Changing an antibody Fv against a PadR family regulator

The target was a PadR family transcriptional regulator from Actinomycetes.

Target sequence: MVDDPSPDWPAPWVRAALSTAVLAALQEEPQHGYGIAVALERRGFGRPRGGSLYPLLGGLEDEGLIAASWADGAGGPRRRVYRLTDPGHRRLQEDRDRWRALVDALGDHPPAPADADEPTDSDEPRSPTPR

Starting Fv, numbered sequentially along each chain (H: marks heavy, L: light, and target residues have no prefix): VH: DVQLQESGPSLVKPSQTLSLTCSVTGDSVSRKSWSWIRKFPGNRLEYMGFVLVDGIIGYNPSLKSRISITRDTSKNQYYLDLNSVTTEDTATYYCANFHLAYWGQGTLVTVSA VL: DIVLTQSPATLSVTPGNSVSLSCRASQSIDTFLHWYQQKSHESPRLLIKYASTLVSGIPSRFSGSGSGTDFTLSINSVETEDFGMYFCQQDKDLIRTFGGGTKLEIK

Co-folded model of the target and the binder:
Amino acid sequence: MVDDPSPDWPAPWVRAALSTAVLAALQEEPQHGYGIAVALERRGFGRPRGGSLYPLLGGLEDEGLIAASWADGAGGPRRRVYRLTDPGHRRLQEDRDRWRALVDALGDHPPAPADADEPTDSDEPRSPTPR
Amino acid sequence: DVQLQESGPSLVKPSQTLSLTCSVTGDSVSRKSWSWIRKFPGNRLEYMGFVLVDGIIGYNPSLKSRISITRDTSKNQYYLDLNSVTTEDTATYYCANFHLAYWGQGTLVTVSA
Amino acid sequence: DIVLTQSPATLSVTPGNSVSLSCRASQSIDTFLHWYQQKSHESPRLLIKYASTLVSGIPSRFSGSGSGTDFTLSINSVETEDFGMYFCQQDKDLIRTFGGGTKLEIK
């Protein structure tokens, strides 16, 4: 096991969010497995070992959330390049929304129940002048 | 934000190498993935190749023996070289990001004797 | 090679009317299909990504649909600035291909 490269996040949080972090890394740019590992490290998730990263990628691919293609024609070694699919983009957005909601639920003043609607109507005074 | 600008010769003789530069502003060329595309007379678009953020390169098989894409991080530029051109390589050449969401304005290259 | 066939080659329309443009792929590309507009003397402009997702800043009169091999770009109530060329593009493969284009022109 490689020493944890000083992650910002506790290990249980990393395990809970790692698949979402992979999707987030692939939203930025298509990458091969090593590039994904580097991107995860930059996000504070540590650098997963190949024995754990590739099964995770396989699972995401089986769900149709990522797709792989070969990069060839350049004369170097062929590499499997991963990209986020359209369902993957939607899952990433859903995951981000749910993580935000979780953070709110843990706060000092948890959000109101789903049926409660605060008066948003407050409509602002339609005065156009902020100073 | 990110802007791309092609530069290079507008006229190249057959059998020579066409060399184009894409200058990138607003982001580092090494932090993104990039493409070259060309548009022939008659409105046919052809994807030529890419360079990914990690340096992986891919070329259209129809060009694979003639094309080279490289980067220069210190100048914040990436390049297209197309060897052994013929009049059939006359086209407007575009640089773009890998996702083809941001394009340069294009540069017309004519190949003629 | 994945071939994209666009039809019709030319579409004449009176502003205010609605149109649909077709793109057919030679094999399934799932939803890896994107739509571009190119006006004279301009670079291509991305309108729709992944068959149906409208790009930020593109007017809502544009919409896309389809998956697999058959795709449609629809423009509700065409405006005068919409005339020009429209291309579909696939990236199921990393080496992309484009359709031959549909020219949208004023009737």

All structures and effects described here were computed, and none was measured in an experiment.

1. Changing H:Leu52 to Ala, H:Tyr59 to Asp and L:Tyr50 to Phe was predicted to strongly destabilize the complex. In the starting design, H:Leu52 lay against Val81, H:Tyr59 against Ala74, and L:Tyr50 against Asp86 and His89. The variant could not be placed reliably. Losing nonpolar surface in CDR-H2 may have hurt, but no single change could be blamed.

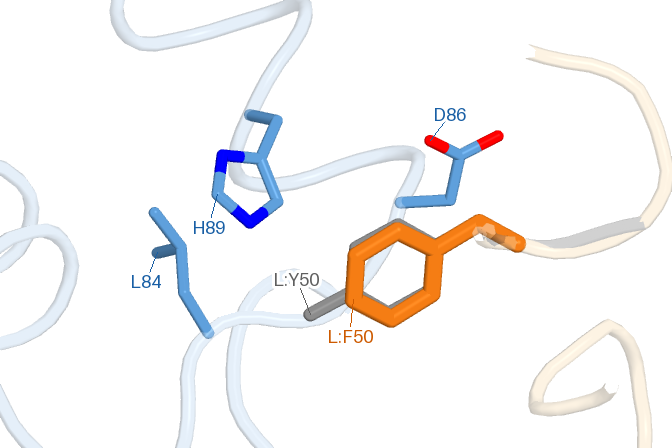
L:Tyr50 to Phe, laid onto the earlier pose near Leu84, Asp86 and His89, with the old side chain gray, the new one orange and target residues blue. Each close-up shows one of several predicted models, with close polar atoms joined by dashes; only those that persist from model to model count as bonds in the text.

2. H:Asp54 to Trp, in CDR-H2, was predicted to stabilize the complex. The aspartate had hydrogen-bonded to and rested on His32. Tryptophan still lay against His32, hydrogen-bonded to Gln31 instead, and reached Tyr34, Gly35 and Val38 in the adjoining helix. Its broad ring probably suited the surface left open by a glycine. Elsewhere, H:Lys32 gained a salt bridge to Glu28. This variant became the parent.

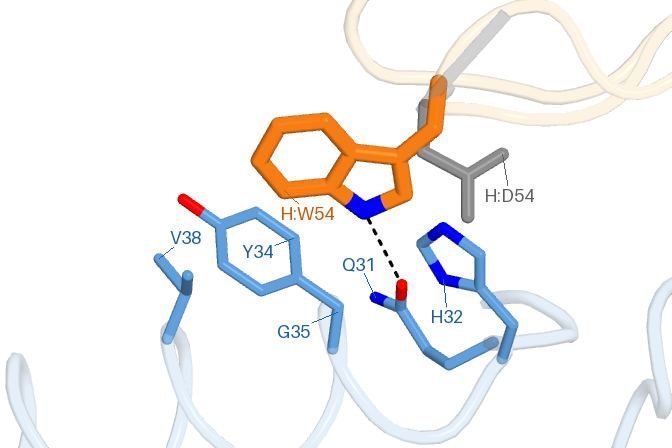
H:Asp54 to Trp beside Gln31, His32, Tyr34, Gly35 and Val38.

3. Together, H:His99 to Tyr and L:Tyr50 to Ser were predicted to be beneficial, and both were carried forward. In CDR-H3, the histidine's hydrogen bond to the Glu28 backbone gave way to tyrosine packing against Pro30, a natural partner for an aromatic ring. In CDR-L2, the smaller serine kept the contact with Asp86. Either change could have supplied the gain.

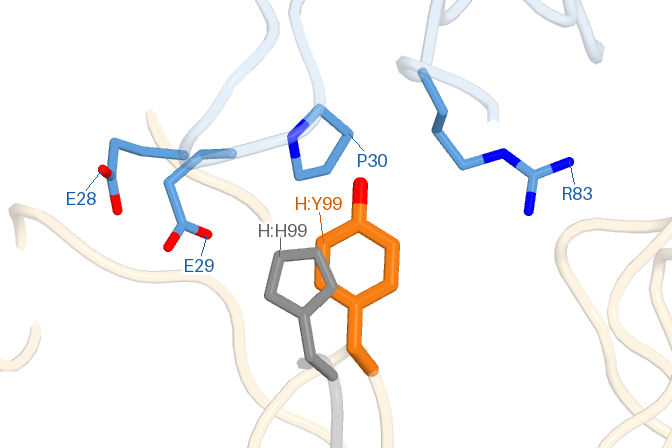
H:His99 to Tyr near Glu28, Glu29, Pro30 and Arg83.

4. L:Lys92 to Met, in CDR-L3, was predicted to be deleterious, so the parent stayed. Both residues hydrogen-bonded to Arg83 through their backbone, which does not need a particular side chain. The contacts did not explain the loss.

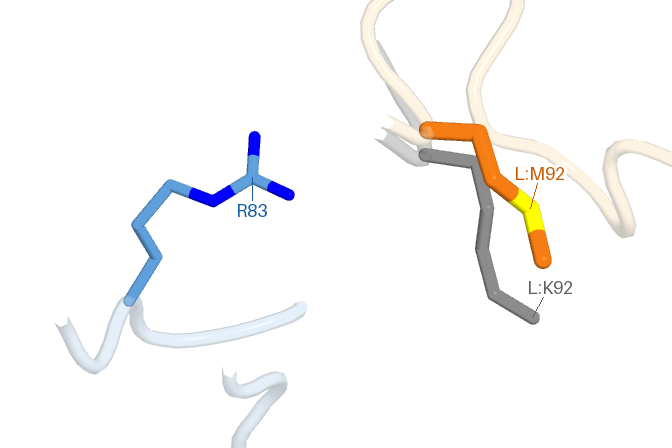
L:Lys92 to Met beside Arg83.

5. Pairing H:Trp54 to Asp with L:Thr53 to Tyr was predicted to destabilize the complex severely. In the parent, the tryptophan covered His32, Tyr34 and Gly35 and bonded to Gln31, while the threonine hydrogen-bonded to Asp86. No dependable pose emerged for the variant. Undoing the gain of round 2 probably contributed, though the tyrosine may have too.

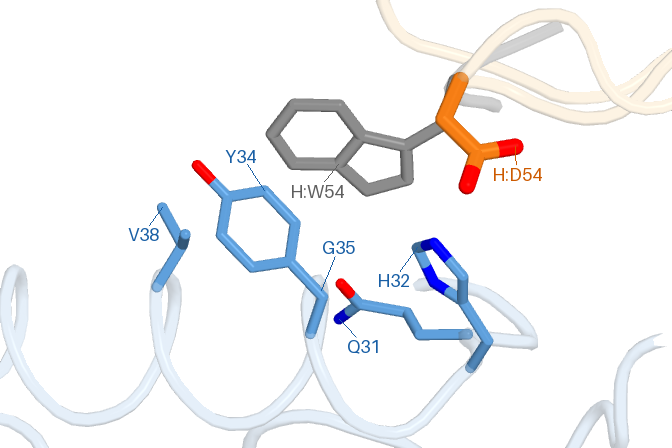
H:Trp54 to Asp with Gln31, His32, Tyr34, Gly35 and Val38.

6. H:Arg31 to Asp, H:Val53 to Pro and H:Leu100 to Gly were jointly predicted to stabilize the complex, giving a new parent. H:31 only grazed Glu29 before and after, proline leaned on Glu29 as valine had, and H:100 made no lasting target contact in either form. Nearby, H:Tyr99 gained packing against Arg83, while H:Phe98 lost it. Proline and glycine may have adjusted the loop shapes, but the individual contributions were not separated.

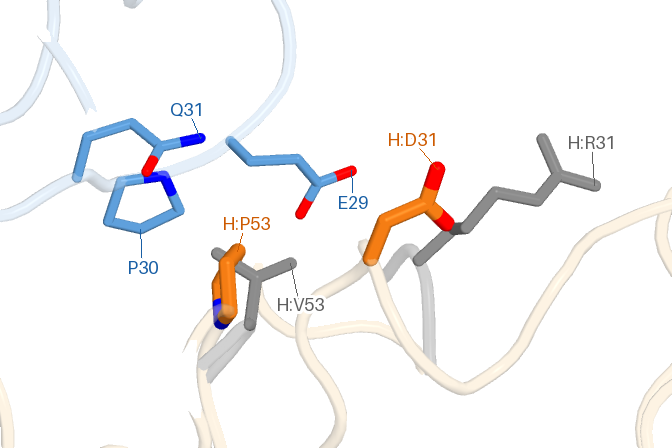
H:Val53 to Pro and H:Arg31 to Asp near Glu29, Pro30 and Gln31.

7. The combination of H:Trp34 to Phe, L:Ala51 to Thr and L:Lys92 to Met was predicted to be deleterious and was dropped. Neither H:34 nor L:51 touched the target consistently, and L:92 kept its backbone bond to Arg83. However, H:Tyr99 lost its packing on Arg83, suggesting an indirect effect.

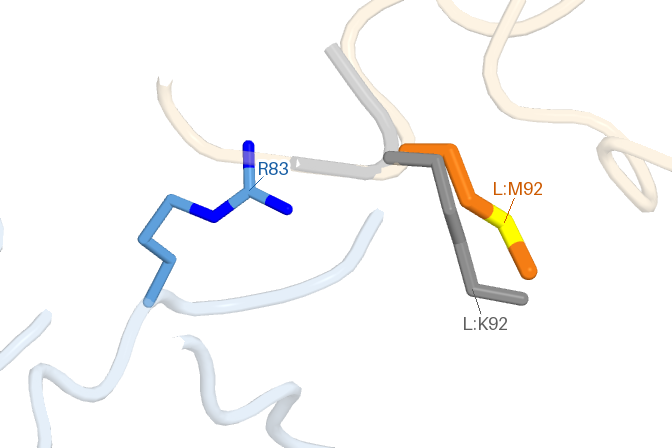
L:Lys92 to Met next to Arg83.

8. L:Arg96 to Lys was predicted to be neutral, and the parent was retained. The swap preserved a positive charge at a CDR-L3 position where neither side chain held on to the target.

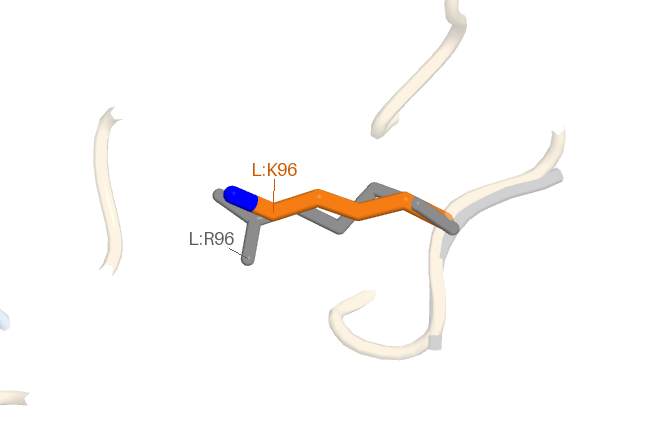
L:Arg96 to Lys, with no target residue close enough to draw.

9. Changing H:Lys32 to Tyr, H:Tyr99 to Phe and L:Phe32 to Glu was predicted to be strongly deleterious. H:32 stayed against Glu29, but the ring at H:99 left Pro30 and Arg83 for Glu29. L:Glu32 formed a salt bridge to Arg83 in place of the phenylalanine's contact with Ala67, while L:Asp91 lost its own salt bridge to that arginine. The new ion pair thus seemed only to replace an existing one, and CDR-H2 also lost contacts with Arg79 and Ala74.

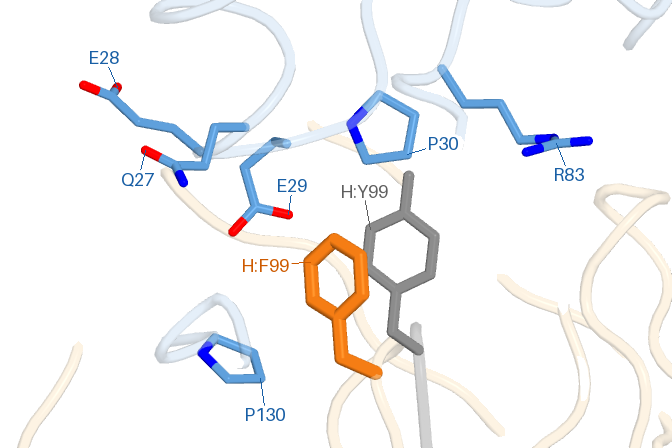
H:Tyr99 to Phe among Gln27, Glu28, Glu29, Pro30 and Arg83.

10. On the round 6 parent, L:Lys92 to Met alone was predicted to be neutral and was not kept. The backbone bond to Arg83 again survived. The same change had been deleterious in round 4, so its effect may depend on the surrounding design.

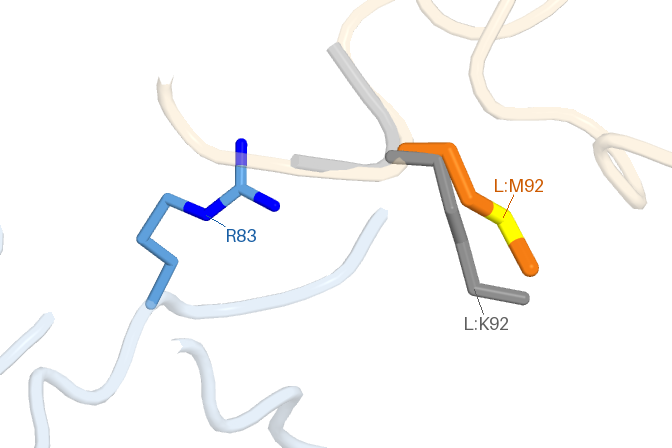
L:Lys92 to Met alongside Arg83.

11. L:Thr31 to Gly left the predicted stability about the same, and the parent stood. This CDR-L1 position had no persistent target contact with or without its side chain.

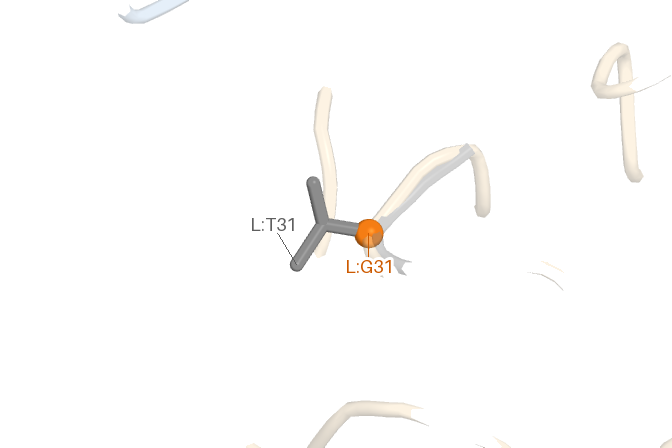
L:Thr31 to Gly, with no target residue near enough to show.

12. H:Trp54 to Gly with L:Ser50 to Tyr was predicted to destabilize the complex greatly. Glycine kept none of the tryptophan's contacts, from Gln31 through Val38, whereas tyrosine met Asp86 as serine had. H:Ile56 also came off Val81, and H:Tyr99 off Arg83. The missing ring was the likelier cause, although it was not isolated here.

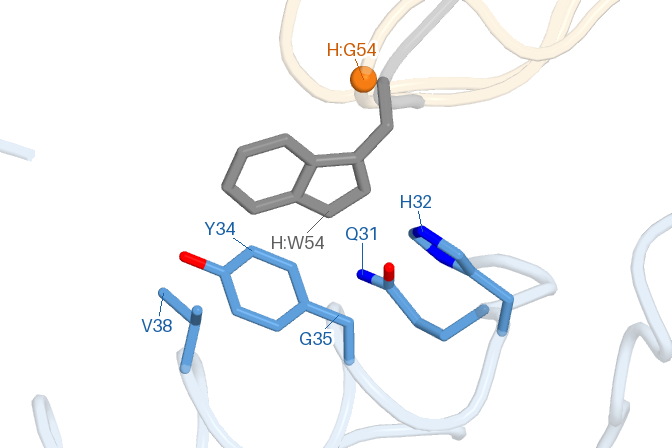
H:Trp54 to Gly beside Gln31, His32, Tyr34, Gly35 and Val38.

13. Taken together, L:Thr31 to Gly, L:Ala51 to Thr and L:Asp93 to Asn were predicted to be deleterious. None of these positions had made steady target contact. Afterwards, L:Gly31 and L:Thr51 brushed Asp86, and L:Asn93 brushed Ser69 and Arg83. These faint contacts apparently did not make up for L:Ser50 leaving Asp86 and H:Tyr99 leaving Arg83.

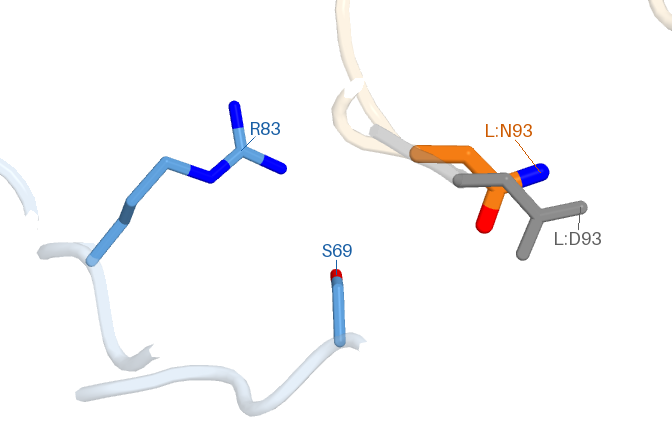
L:Asp93 to Asn near Ser69 and Arg83.

14. By itself, H:Trp54 to Ser was predicted to be highly deleterious. Serine only skimmed His32, giving up the hydrogen bond to Gln31 and all packing on the helix. H:Phe50 also lost Ala71, and H:Tyr99 lost Arg83. This round isolated the tryptophan's importance, and suggested that a small polar side chain cannot cover the same patch.

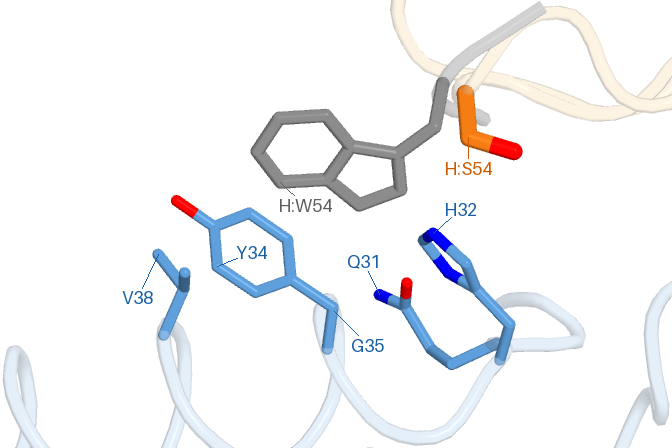
H:Trp54 to Ser against Gln31, His32, Tyr34, Gly35 and Val38.

15. H:Trp34 to Phe, H:Ala101 to Glu and L:Lys92 to Met were together predicted to destabilize the complex. The heavy-chain positions stayed out of regular contact with the target, and the L:92 backbone bond to Arg83 remained, so the contacts offered no explanation. H:Trp34 to Phe was shared with round 7 and may have disturbed the antibody's own packing, but it was never tried alone.

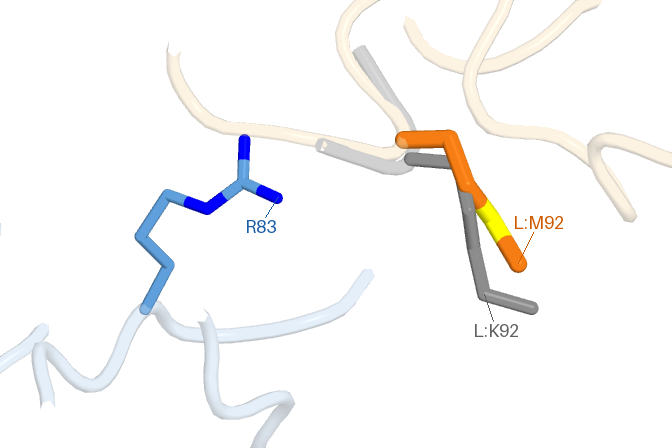
L:Lys92 to Met adjacent to Arg83.

16. For L:Asp30 to Lys with L:Ala51 to Thr, the predicted effect was neutral, leaving the parent in place. Neither position settled against the target before or after, which may be why even a charge reversal was tolerated.

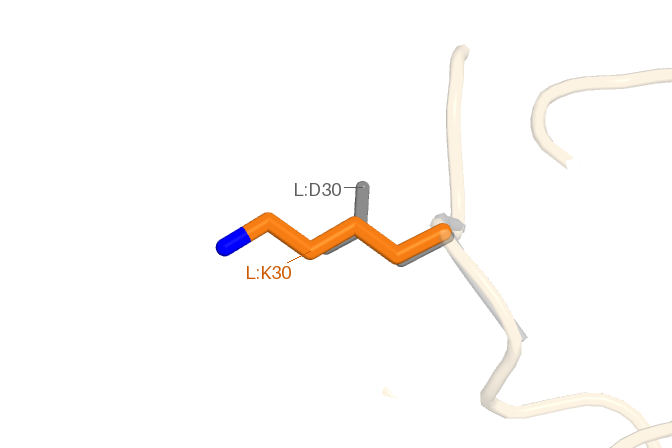
L:Asp30 to Lys, with no target residue within drawing range.

17. L:Thr53 to Tyr on its own was predicted to destabilize the complex sharply. Threonine had hydrogen-bonded to Asp86, whereas the longer tyrosine bonded to Gln27 and packed against His89. Across the interface, H:Trp54 lost its bond to Gln31, H:Pro53 left Glu29 and H:Phe50 left Ala71. CDR-H2 gained backbone bonds to Asp72 and Ala74, but the bulky ring seemed to have pushed the Fv into a poorer pose.

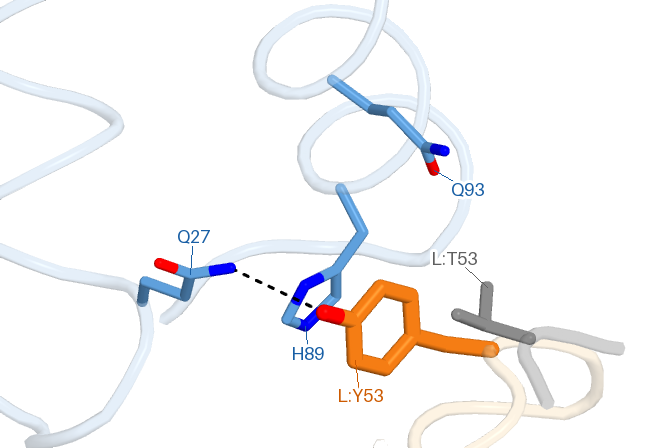
L:Thr53 to Tyr, with the old binder laid onto the new pose, near Gln27, His89 and Gln93.

The best design came from round 6. It carried H:Arg31 to Asp, H:Val53 to Pro, H:Asp54 to Trp, H:His99 to Tyr, H:Leu100 to Gly and L:Tyr50 to Ser. It was predicted to form a far more stable complex than the starting Fv, with a confidently modelled interface.

Final sequence: VH: DVQLQESGPSLVKPSQTLSLTCSVTGDSVSDKSWSWIRKFPGNRLEYMGFVLPWGIIGYNPSLKSRISITRDTSKNQYYLDLNSVTTEDTATYYCANFYGAYWGQGTLVTVSA VL: DIVLTQSPATLSVTPGNSVSLSCRASQSIDTFLHWYQQKSHESPRLLIKSASTLVSGIPSRFSGSGSGTDFTLSINSVETEDFGMYFCQQDKDLIRTFGGGTKLEIK

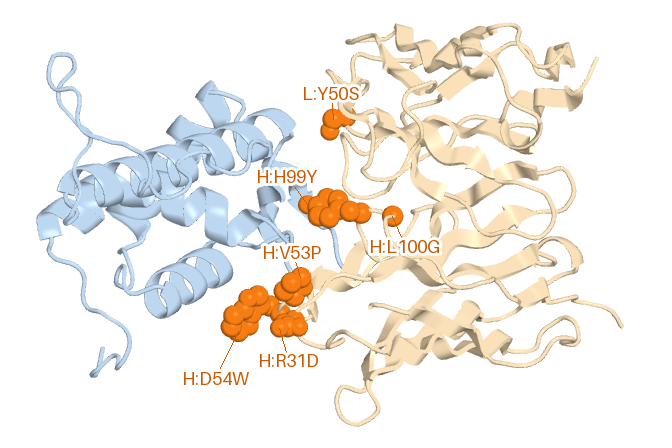
The whole final complex, with the target pale blue, the binder pale orange and side chains that differ from the start as orange spheres.

Against this target, the predictions most clearly favored a large aromatic at H:54, with tryptophan bonding to Gln31 and covering His32, Tyr34, Gly35 and Val38. They also favored a short hydrogen-bonding side chain at L:53, where threonine met Asp86.

Support for the other positions came from grouped changes or the final model alone. Aromatic H:Phe98 and H:Tyr99 lay against Pro30, and H:Ser33 hydrogen-bonded to Glu29. Nonpolar H:Leu52, H:Ile56 and L:Leu94 gathered around Val81, while small L:Ser50 touched Asp86. Arg83 was held by acidic L:Asp91, the L:92 backbone and the H:Tyr99 ring.

The predictions argued against small residues at H:54 and a bulky tyrosine at L:53. More tentatively, they disfavored a second acid competing for Arg83 and combinations that pulled H:Tyr99 off it. The changes tried at L:30, L:31 and L:96, all at or beyond the interface's edge, brought no predicted gain.